A nanobody against the ATP synthase epsilon chain

The starting design is a nanobody that lies across a mostly beta-strand surface of the ATP synthase epsilon chain, using its framework as well as its CDR2 and CDR3 loops.

Target: MPTMRVAVVSPEEKVWEGEANFVLATTTDGDLGVWPRHVPLLGVLKDGADVKVETPGGDLLYTVGGGFISVTHDGVSILAESAALKA

Starting nanobody: QVQLQESGGGLVQPGGSLRLSCAASGFTFSTYDMSWVRQAPGEGREWVSFIMYDGSLTYYADSVKGRFTIARDNVKNTLYLLMDSLKSDDTAVYYCAKLEWDPEGSLDIYWGQGTQVTVSS

Folding the sequences together gives this model.
Amino acid sequence: MPTMRVAVVSPEEKVWEGEANFVLATTTDGDLGVWPRHVPLLGVLKDGADVKVETPGGDLLYTVGGGFISVTHDGVSILAESAALKA
Amino acid sequence: QVQLQESGGGLVQPGGSLRLSCAASGFTFSTYDMSWVRQAPGEGREWVSFIMYDGSLTYYADSVKGRFTIARDNVKNTLYLLMDSLKSDDTAVYYCAKLEWDPEGSLDIYWGQGTQVTVSS
């Protein structure tokens, strides 16, 4: 199963980083699904948005206090104001 | 070694304008994505704007969209934030940030020391 590098960060700390096979983010333009080797994009994350990170070891569900998701060929960055793990 | 030096902050009246600069050295500036982050007194840091390494995509927090413009000059190795229609709640220390995926797959963020922006009548 192919994976991509993912980081969930706030300006104060690195909340989580690792390998994921899928990221689902609730953006202001709708839900955005990201697979490995996705084309570059930027998305806006609303206050209270969910970001689900699917990893080979299990799924992580974060609630973010706003920010962006940056998708590049090097990795996927969730640049959040705050992030709290729900599950 | 990565060096980020912000400048251009100051005291300005509401409705005023400022241009922040971030002089970058110690790395190949044109190959890294960059961001502006701010921290208001007594508050956490806030992502303000983001720009791709080649300038092809830019992003703004809702609170600044339409008023701020991020730009980069890859010849002069300088990141800019053009701030118009400034409000009192834009008062903060503004930081330049470099985002780098290291070979180990970790996202590293390098910060400048910040420049103070104060919007006050």

Every structure and binding outcome here is computed, not measured. Numbering runs sequentially along each chain, without an antibody scheme.

Framework Trp47 rests against target Pro11, Phe68 and Leu79 through Glu81. In CDR2, Phe50, Met52, Leu57 and Tyr59 gather around target Leu42. In CDR3, Trp101 covers target Arg5 through Ala7 and Asp74 through Val76, while Ser106 and the Leu107 backbone hydrogen-bond to target Lys14 and Glu17. Each step mutates the current lead, initially this design.

Step 1. Introducing W101Q sharply lowers predicted affinity. Tryptophan bridges the target strands carrying Arg5 and Val76, whereas with glutamine the nanobody cannot be placed reliably. A flexible amide is probably a poor substitute for that broad ring.

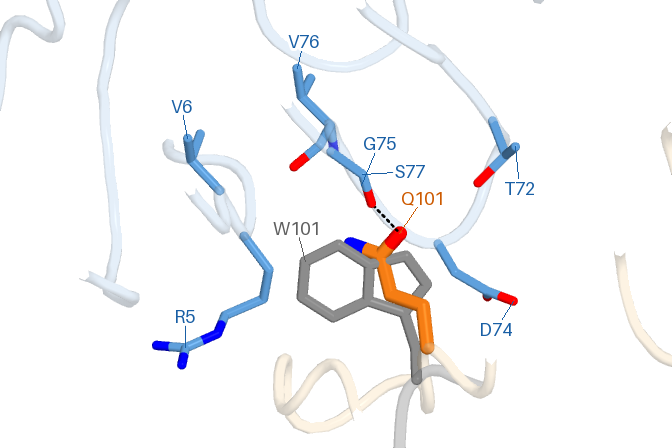
W101Q, with the old side chain gray, the new one orange, and target residues including Arg5 and Val76 blue. Here and below, any dashes link polar atoms that lie close in one sampled model; the text counts only contacts that most of the models share.

Step 2. The L57D, W101L variant is predicted to bind far worse. It puts a charge where binder Leu57 meets target Leu41 and Leu42, and it shrinks Trp101. No dependable binding arrangement emerges, and either mutation could be responsible.

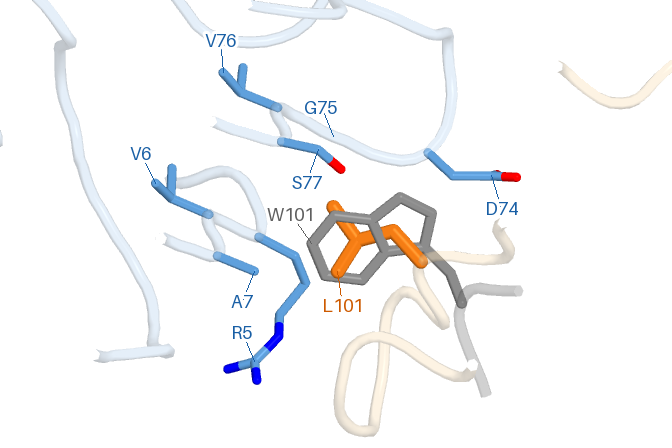
W101L beside target Arg5, Ala7 and Val76.

Step 3. With L57M and L107Y, the modelled grip is tighter. Methionine keeps leucine's contacts with target Leu41 and Leu42. Tyrosine still covers target Ala7 and Val9, but also reaches Leu79 and hydrogen-bonds to Ser77. That reach may help, although the mutations are not separated here. Both carry forward into the current lead.

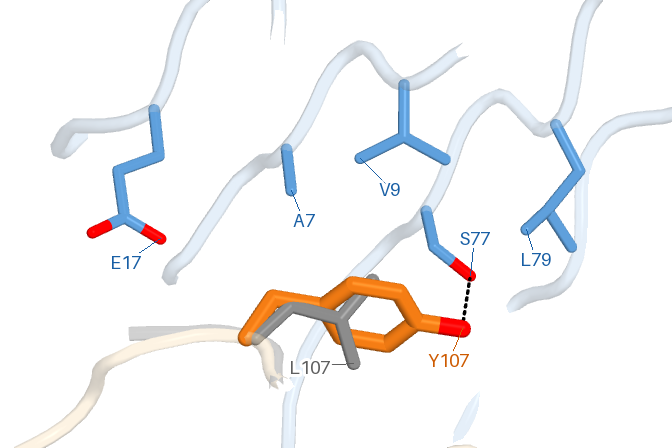
L107Y beside target Val9, Ser77 and Leu79.

Step 4. Introducing Y59L raises predicted affinity, and the mutation is kept. Tyrosine lies against target Val44, Gly67 and Phe68; leucine trades Gly67 for Leu42 and Gly43. A branched aliphatic side chain seems to fit this hydrophobic patch better. Binder Phe50 also regains a contact with target Ser70.

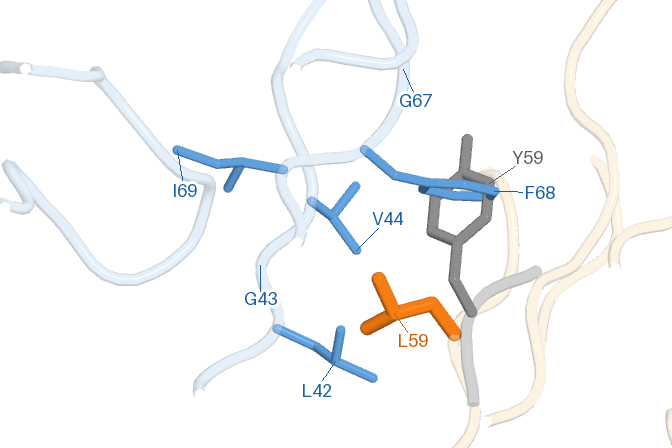
Y59L beside target Leu42, Val44 and Phe68.

Step 5. The Y107L reversion is predicted to bind about the same, so the current lead keeps tyrosine. Leucine gives up target Ser77, Leu79 and the backbone bond to Lys14, but holds Ala7 and Val9, while binder Leu99 picks up target Leu79. Tyrosine's extra reach looks dispensable here, which cautions against crediting it for step 3.

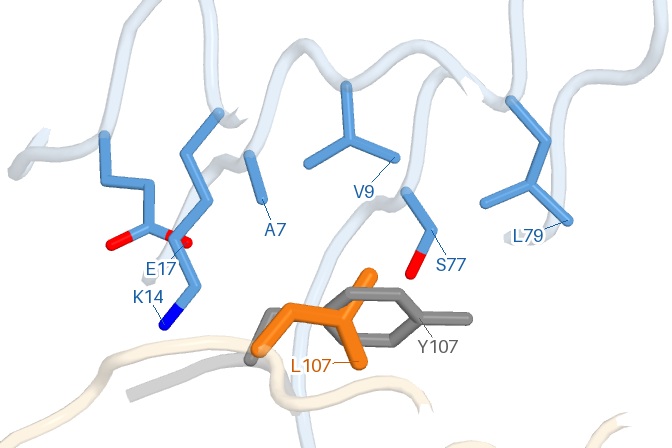
Y107L beside target Ala7, Val9 and Leu79.

Step 6. With D33Y and Y107V, the computed grip is much looser. Binder Asp33 only grazes target Ser70 and Thr72, and tyrosine might crowd that edge; valine might cover target Ala7 and Val9 poorly. Without a reliable placement of the variant, both explanations remain guesses.

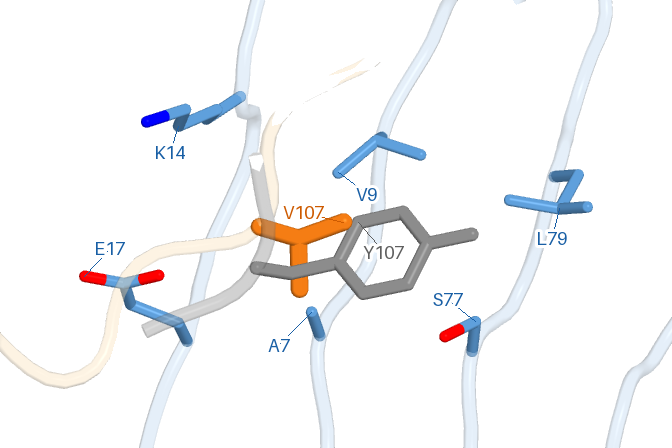
Y107V beside target Ala7, Val9 and Ser77.

Step 7. Introducing D102N leaves predicted affinity essentially unchanged, and it is not kept. Neither residue makes a lasting target contact, so the charge probably matters little. Binder Ile109 gains contact with target Val9, without evident benefit.

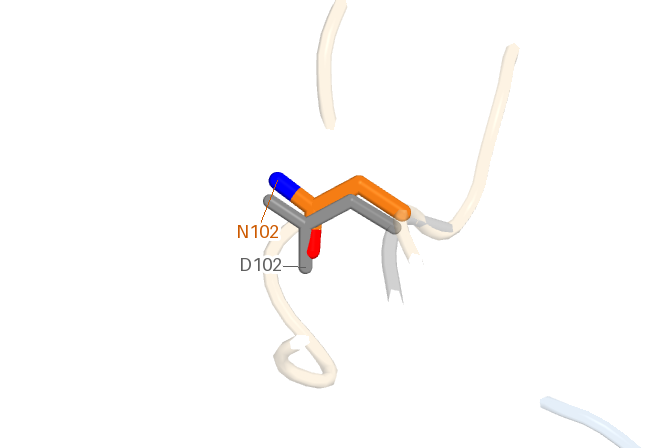
D102N, with no target residue close enough to draw.

Step 8. The W101Y variant is predicted to bind far worse. Tyrosine retains most of tryptophan's neighbours, losing target Val6, and even adds hydrogen bonds to the target backbone at Ala7 and Val76. The contacts hardly explain so large a drop; perhaps those bonds cannot replace the surface that the larger indole buries.

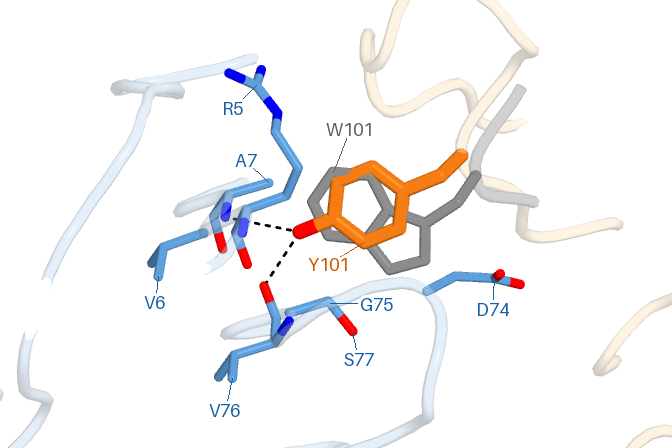
W101Y beside target Val6, Ala7 and Val76.

Step 9. With G105E and Y107E, the modelled grip is far looser, and no trustworthy complex emerges. In the current lead, the Gly105 backbone bonds to target Arg5 and Tyr107 covers a largely nonpolar patch. Losing glycine's flexibility, burying a carboxylate or repelling target Glu17 could each contribute.

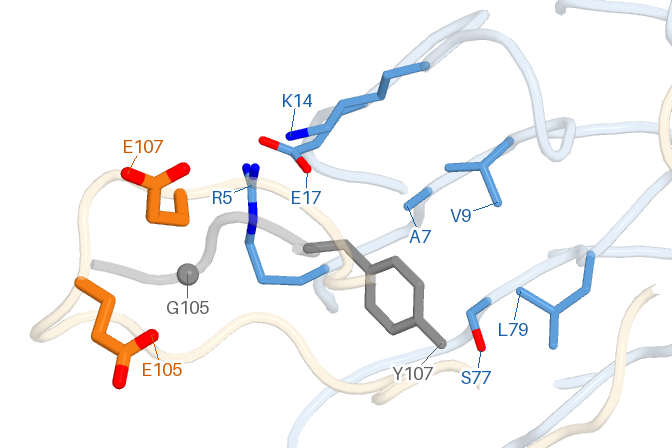
G105E and Y107E laid onto the earlier design's pose, beside target Arg5, Val9 and Glu17.

Step 10. Introducing L59F greatly reduces predicted affinity. Phenylalanine keeps target Leu42, Val44 and Phe68 but loses Gly43, and binder Phe50 leaves target Ser70. These are small changes for such a drop, but together with step 4 they suggest that an aromatic ring fits poorly here, with or without a hydroxyl.

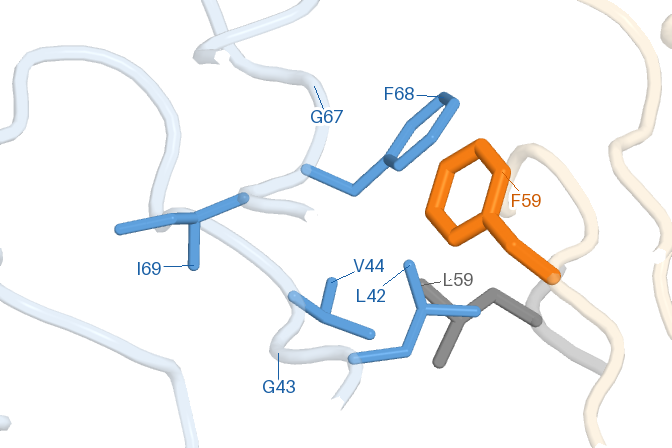
L59F beside target Leu42, Gly43 and Phe68.

Step 11. The L99V, W101L variant is expected to bind much worse. Val99 meets target Leu79 more fully than leucine does, but Leu101 holds only target Arg5 and Gly75, and binder Ser106 loses its bond to target Glu17. Given steps 1 and 8, tryptophan's removal is a plausible cause, though it is not isolated.

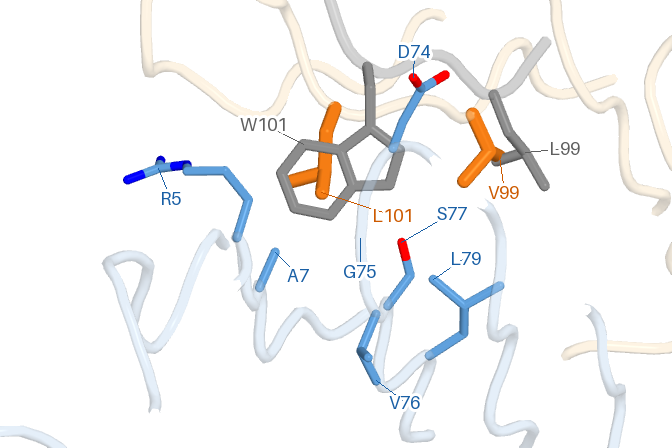
L99V and W101L beside target Arg5, Gly75 and Leu79.

Step 12. With M52F and L59V, the predicted grip is tighter, and both join the current lead. Where methionine touches only target Leu42, Phe52 also reaches Pro40 and Thr72. Val59 lets go of target Gly43 but retains Leu42, Val44 and Phe68. The pair plausibly broadens hydrophobic coverage while keeping position 59 compact; neither earns the credit alone.

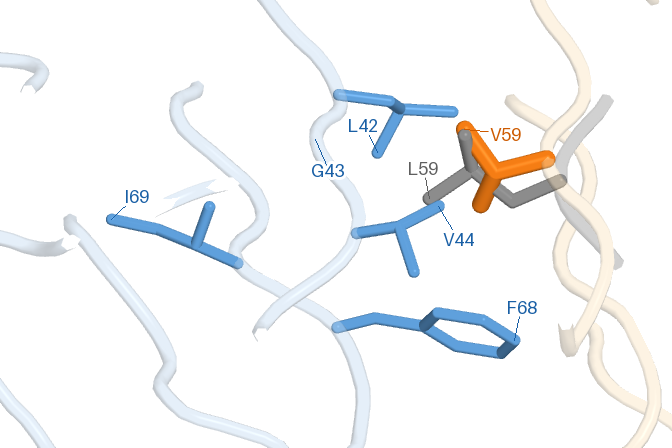
L59V beside target Leu42, Val44 and Phe68.

Step 13. Introducing S106D and Y107P cuts predicted affinity severely. Aspartate loses serine's hydrogen bonds to target Lys14 and Glu17. Proline, which has no backbone NH, touches those residues without bonding and abandons tyrosine's nonpolar patch. Binder Gly105 also releases target Arg5, suggesting that this whole stretch of loop is disturbed.

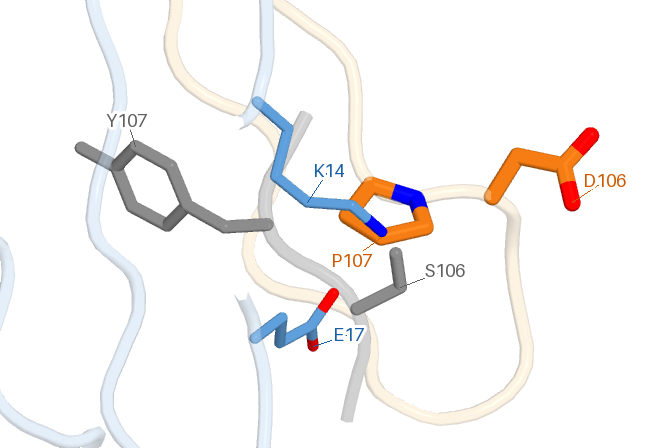
S106D and Y107P beside target Lys14 and Glu17, with the old binder laid onto the new pose.

Step 14. The W101D variant is predicted to bind far worse. Aspartate sustains none of tryptophan's contacts, despite the nearby positive charge of target Arg5. Binder Ser106 and Tyr107 also lose their bonds to target Glu17 and Ser77, respectively, so the indole may help seat the rest of CDR3.

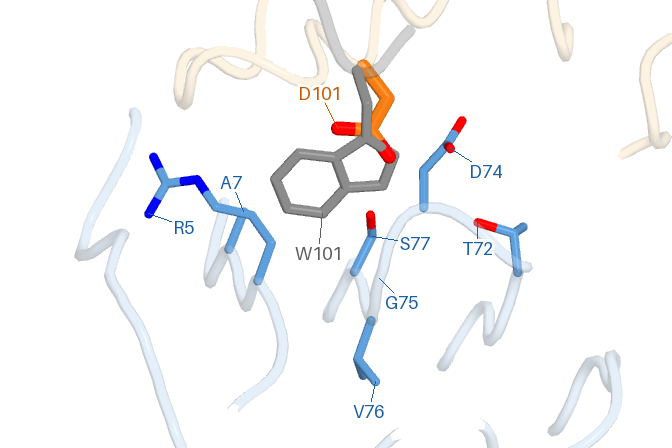
W101D beside target Arg5, Asp74 and Ser77.

Step 15. The Y107R variant's modelled grip is looser. Arginine preserves the contact with target Ala7 and the bonds to Glu17 and Ser77, but loses Val9, Leu79 and the backbone bond to Lys14. Its slender, charged side chain apparently replaces only part of the nonpolar cover that tyrosine or leucine provides.

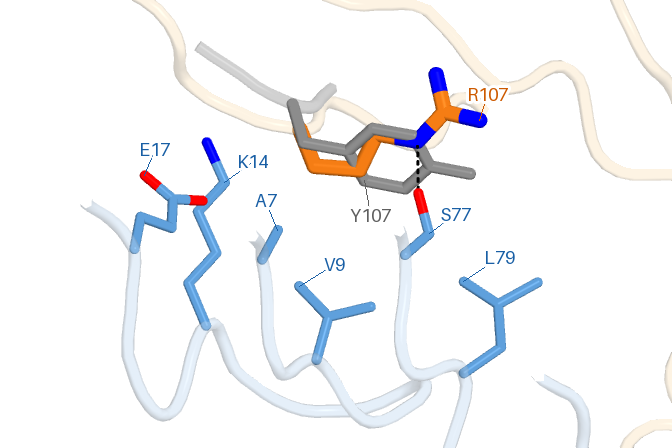
Y107R beside target Ala7, Val9 and Glu17.

Step 16. Introducing W101M lowers predicted affinity. Methionine holds target Asp74 and Gly75 but no longer spans to the Arg5 strand, and the same neighbouring hydrogen bonds disappear as in step 14. A long hydrophobic chain seems to be only a partial substitute for the indole.

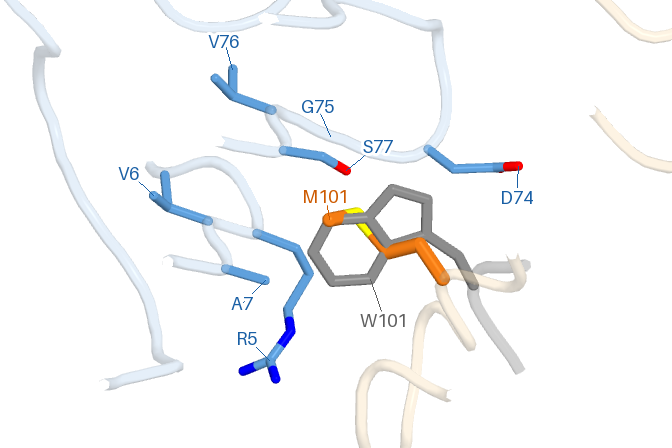
W101M beside target Arg5, Asp74 and Gly75.

Step 17. The F52L, W101V variant is computed to bind far worse. Leu52 keeps target Leu42 but loses Pro40 and Thr72, while Val101 merely brushes target Arg5 and Ser77. Both sites give up packing, and their shares of the loss cannot be separated.

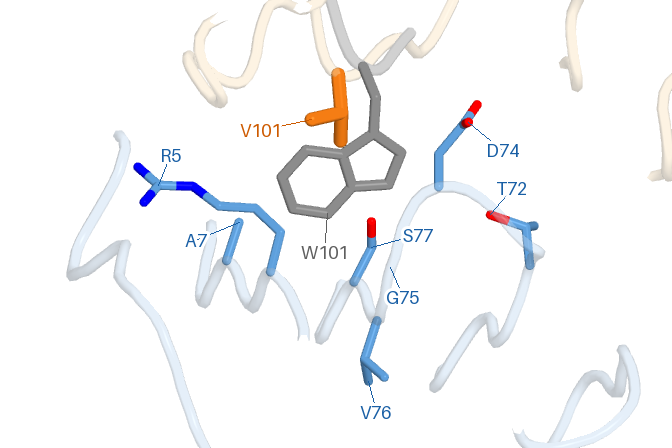
W101V beside target Arg5, Gly75 and Ser77.

Step 18. The W101N variant's predicted grip is much looser. Asparagine only skims the surface that tryptophan covers. Binder Ser106 loses its bond to target Glu17, and binder Tyr107 loses its bond to target Ser77 and its contact with Leu79. Again, a small residue here appears to unsettle its neighbours.

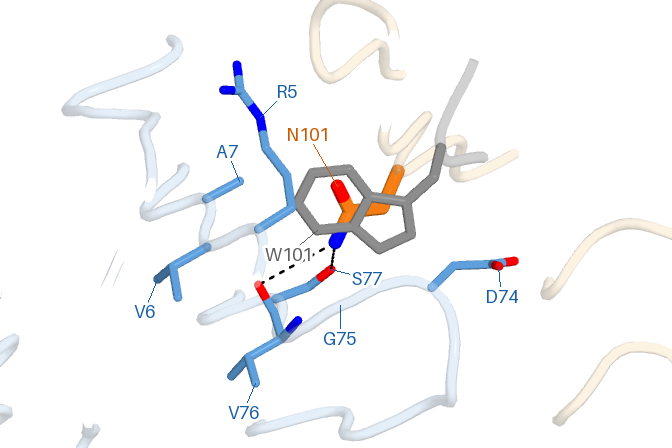
W101N beside target Arg5, Asp74 and Val76.

Step 19. Introducing F52H and S56G decreases predicted affinity. Histidine, smaller and more polar than phenylalanine, retains target Leu42 but not Pro40 or Thr72. Binder position 56 has no persistent contact either way, although glycine could loosen CDR2, so either mutation may contribute.

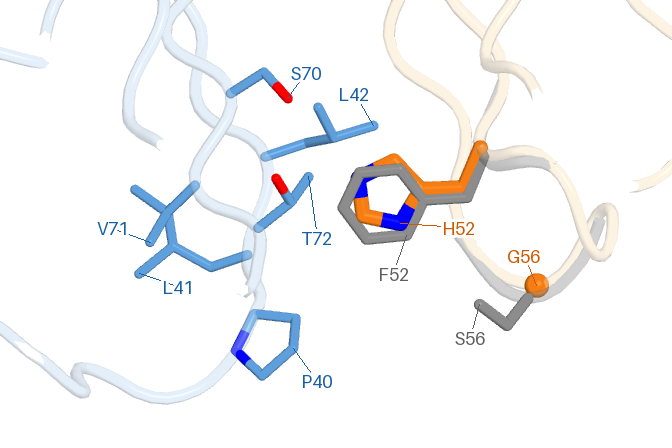
F52H and S56G, with target Pro40, Leu42 and Thr72.

The best design overall comes from step 12 and carries M52F, L57M, Y59V and L107Y. It is predicted to bind far better than the start, with a confidently modelled interface.

Final nanobody: QVQLQESGGGLVQPGGSLRLSCAASGFTFSTYDMSWVRQAPGEGREWVSFIFYDGSMTVYADSVKGRFTIARDNVKNTLYLLMDSLKSDDTAVYYCAKLEWDPEGSYDIYWGQGTQVTVSS

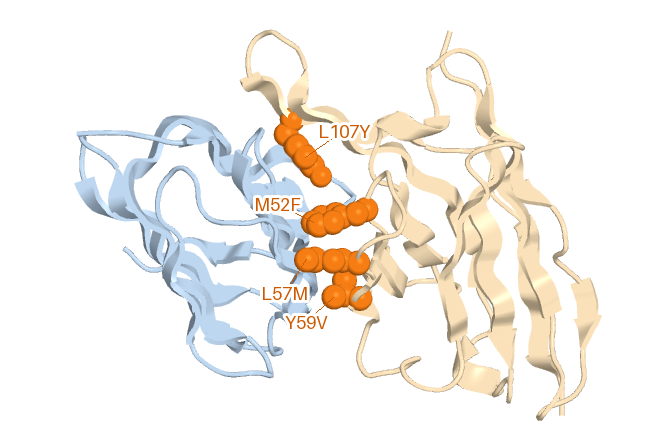
The whole final complex, with the target pale blue, the binder pale orange and the side chains that differ from the start as orange spheres.

Above all, the predictions favor tryptophan at binder position 101, spanning the target strands around Arg5 and Val76. Every variant lacking it fares worse, even with tyrosine in its place. Around target Leu42, they favor a hydrophobic CDR2: phenylalanine at 52 and methionine at 57, each adopted alongside another mutation, and an aliphatic leucine or valine at 59.

At binder position 107, tyrosine or leucine suits target Ala7 and Val9, while the stretch from Gly105 to Tyr107 supplies hydrogen bonds to target Arg5, Lys14 and Glu17. Binder Arg45, Trp47, Phe50 and Trp111 complete the interface around target Pro11, Phe68 and Leu79, though no mutation tests them. The predictions argue against shrinking binder residue 101, placing an aromatic ring at 59 or a charge at 107, and, on the evidence of paired mutations, putting acidic residues or proline into positions 105 through 107.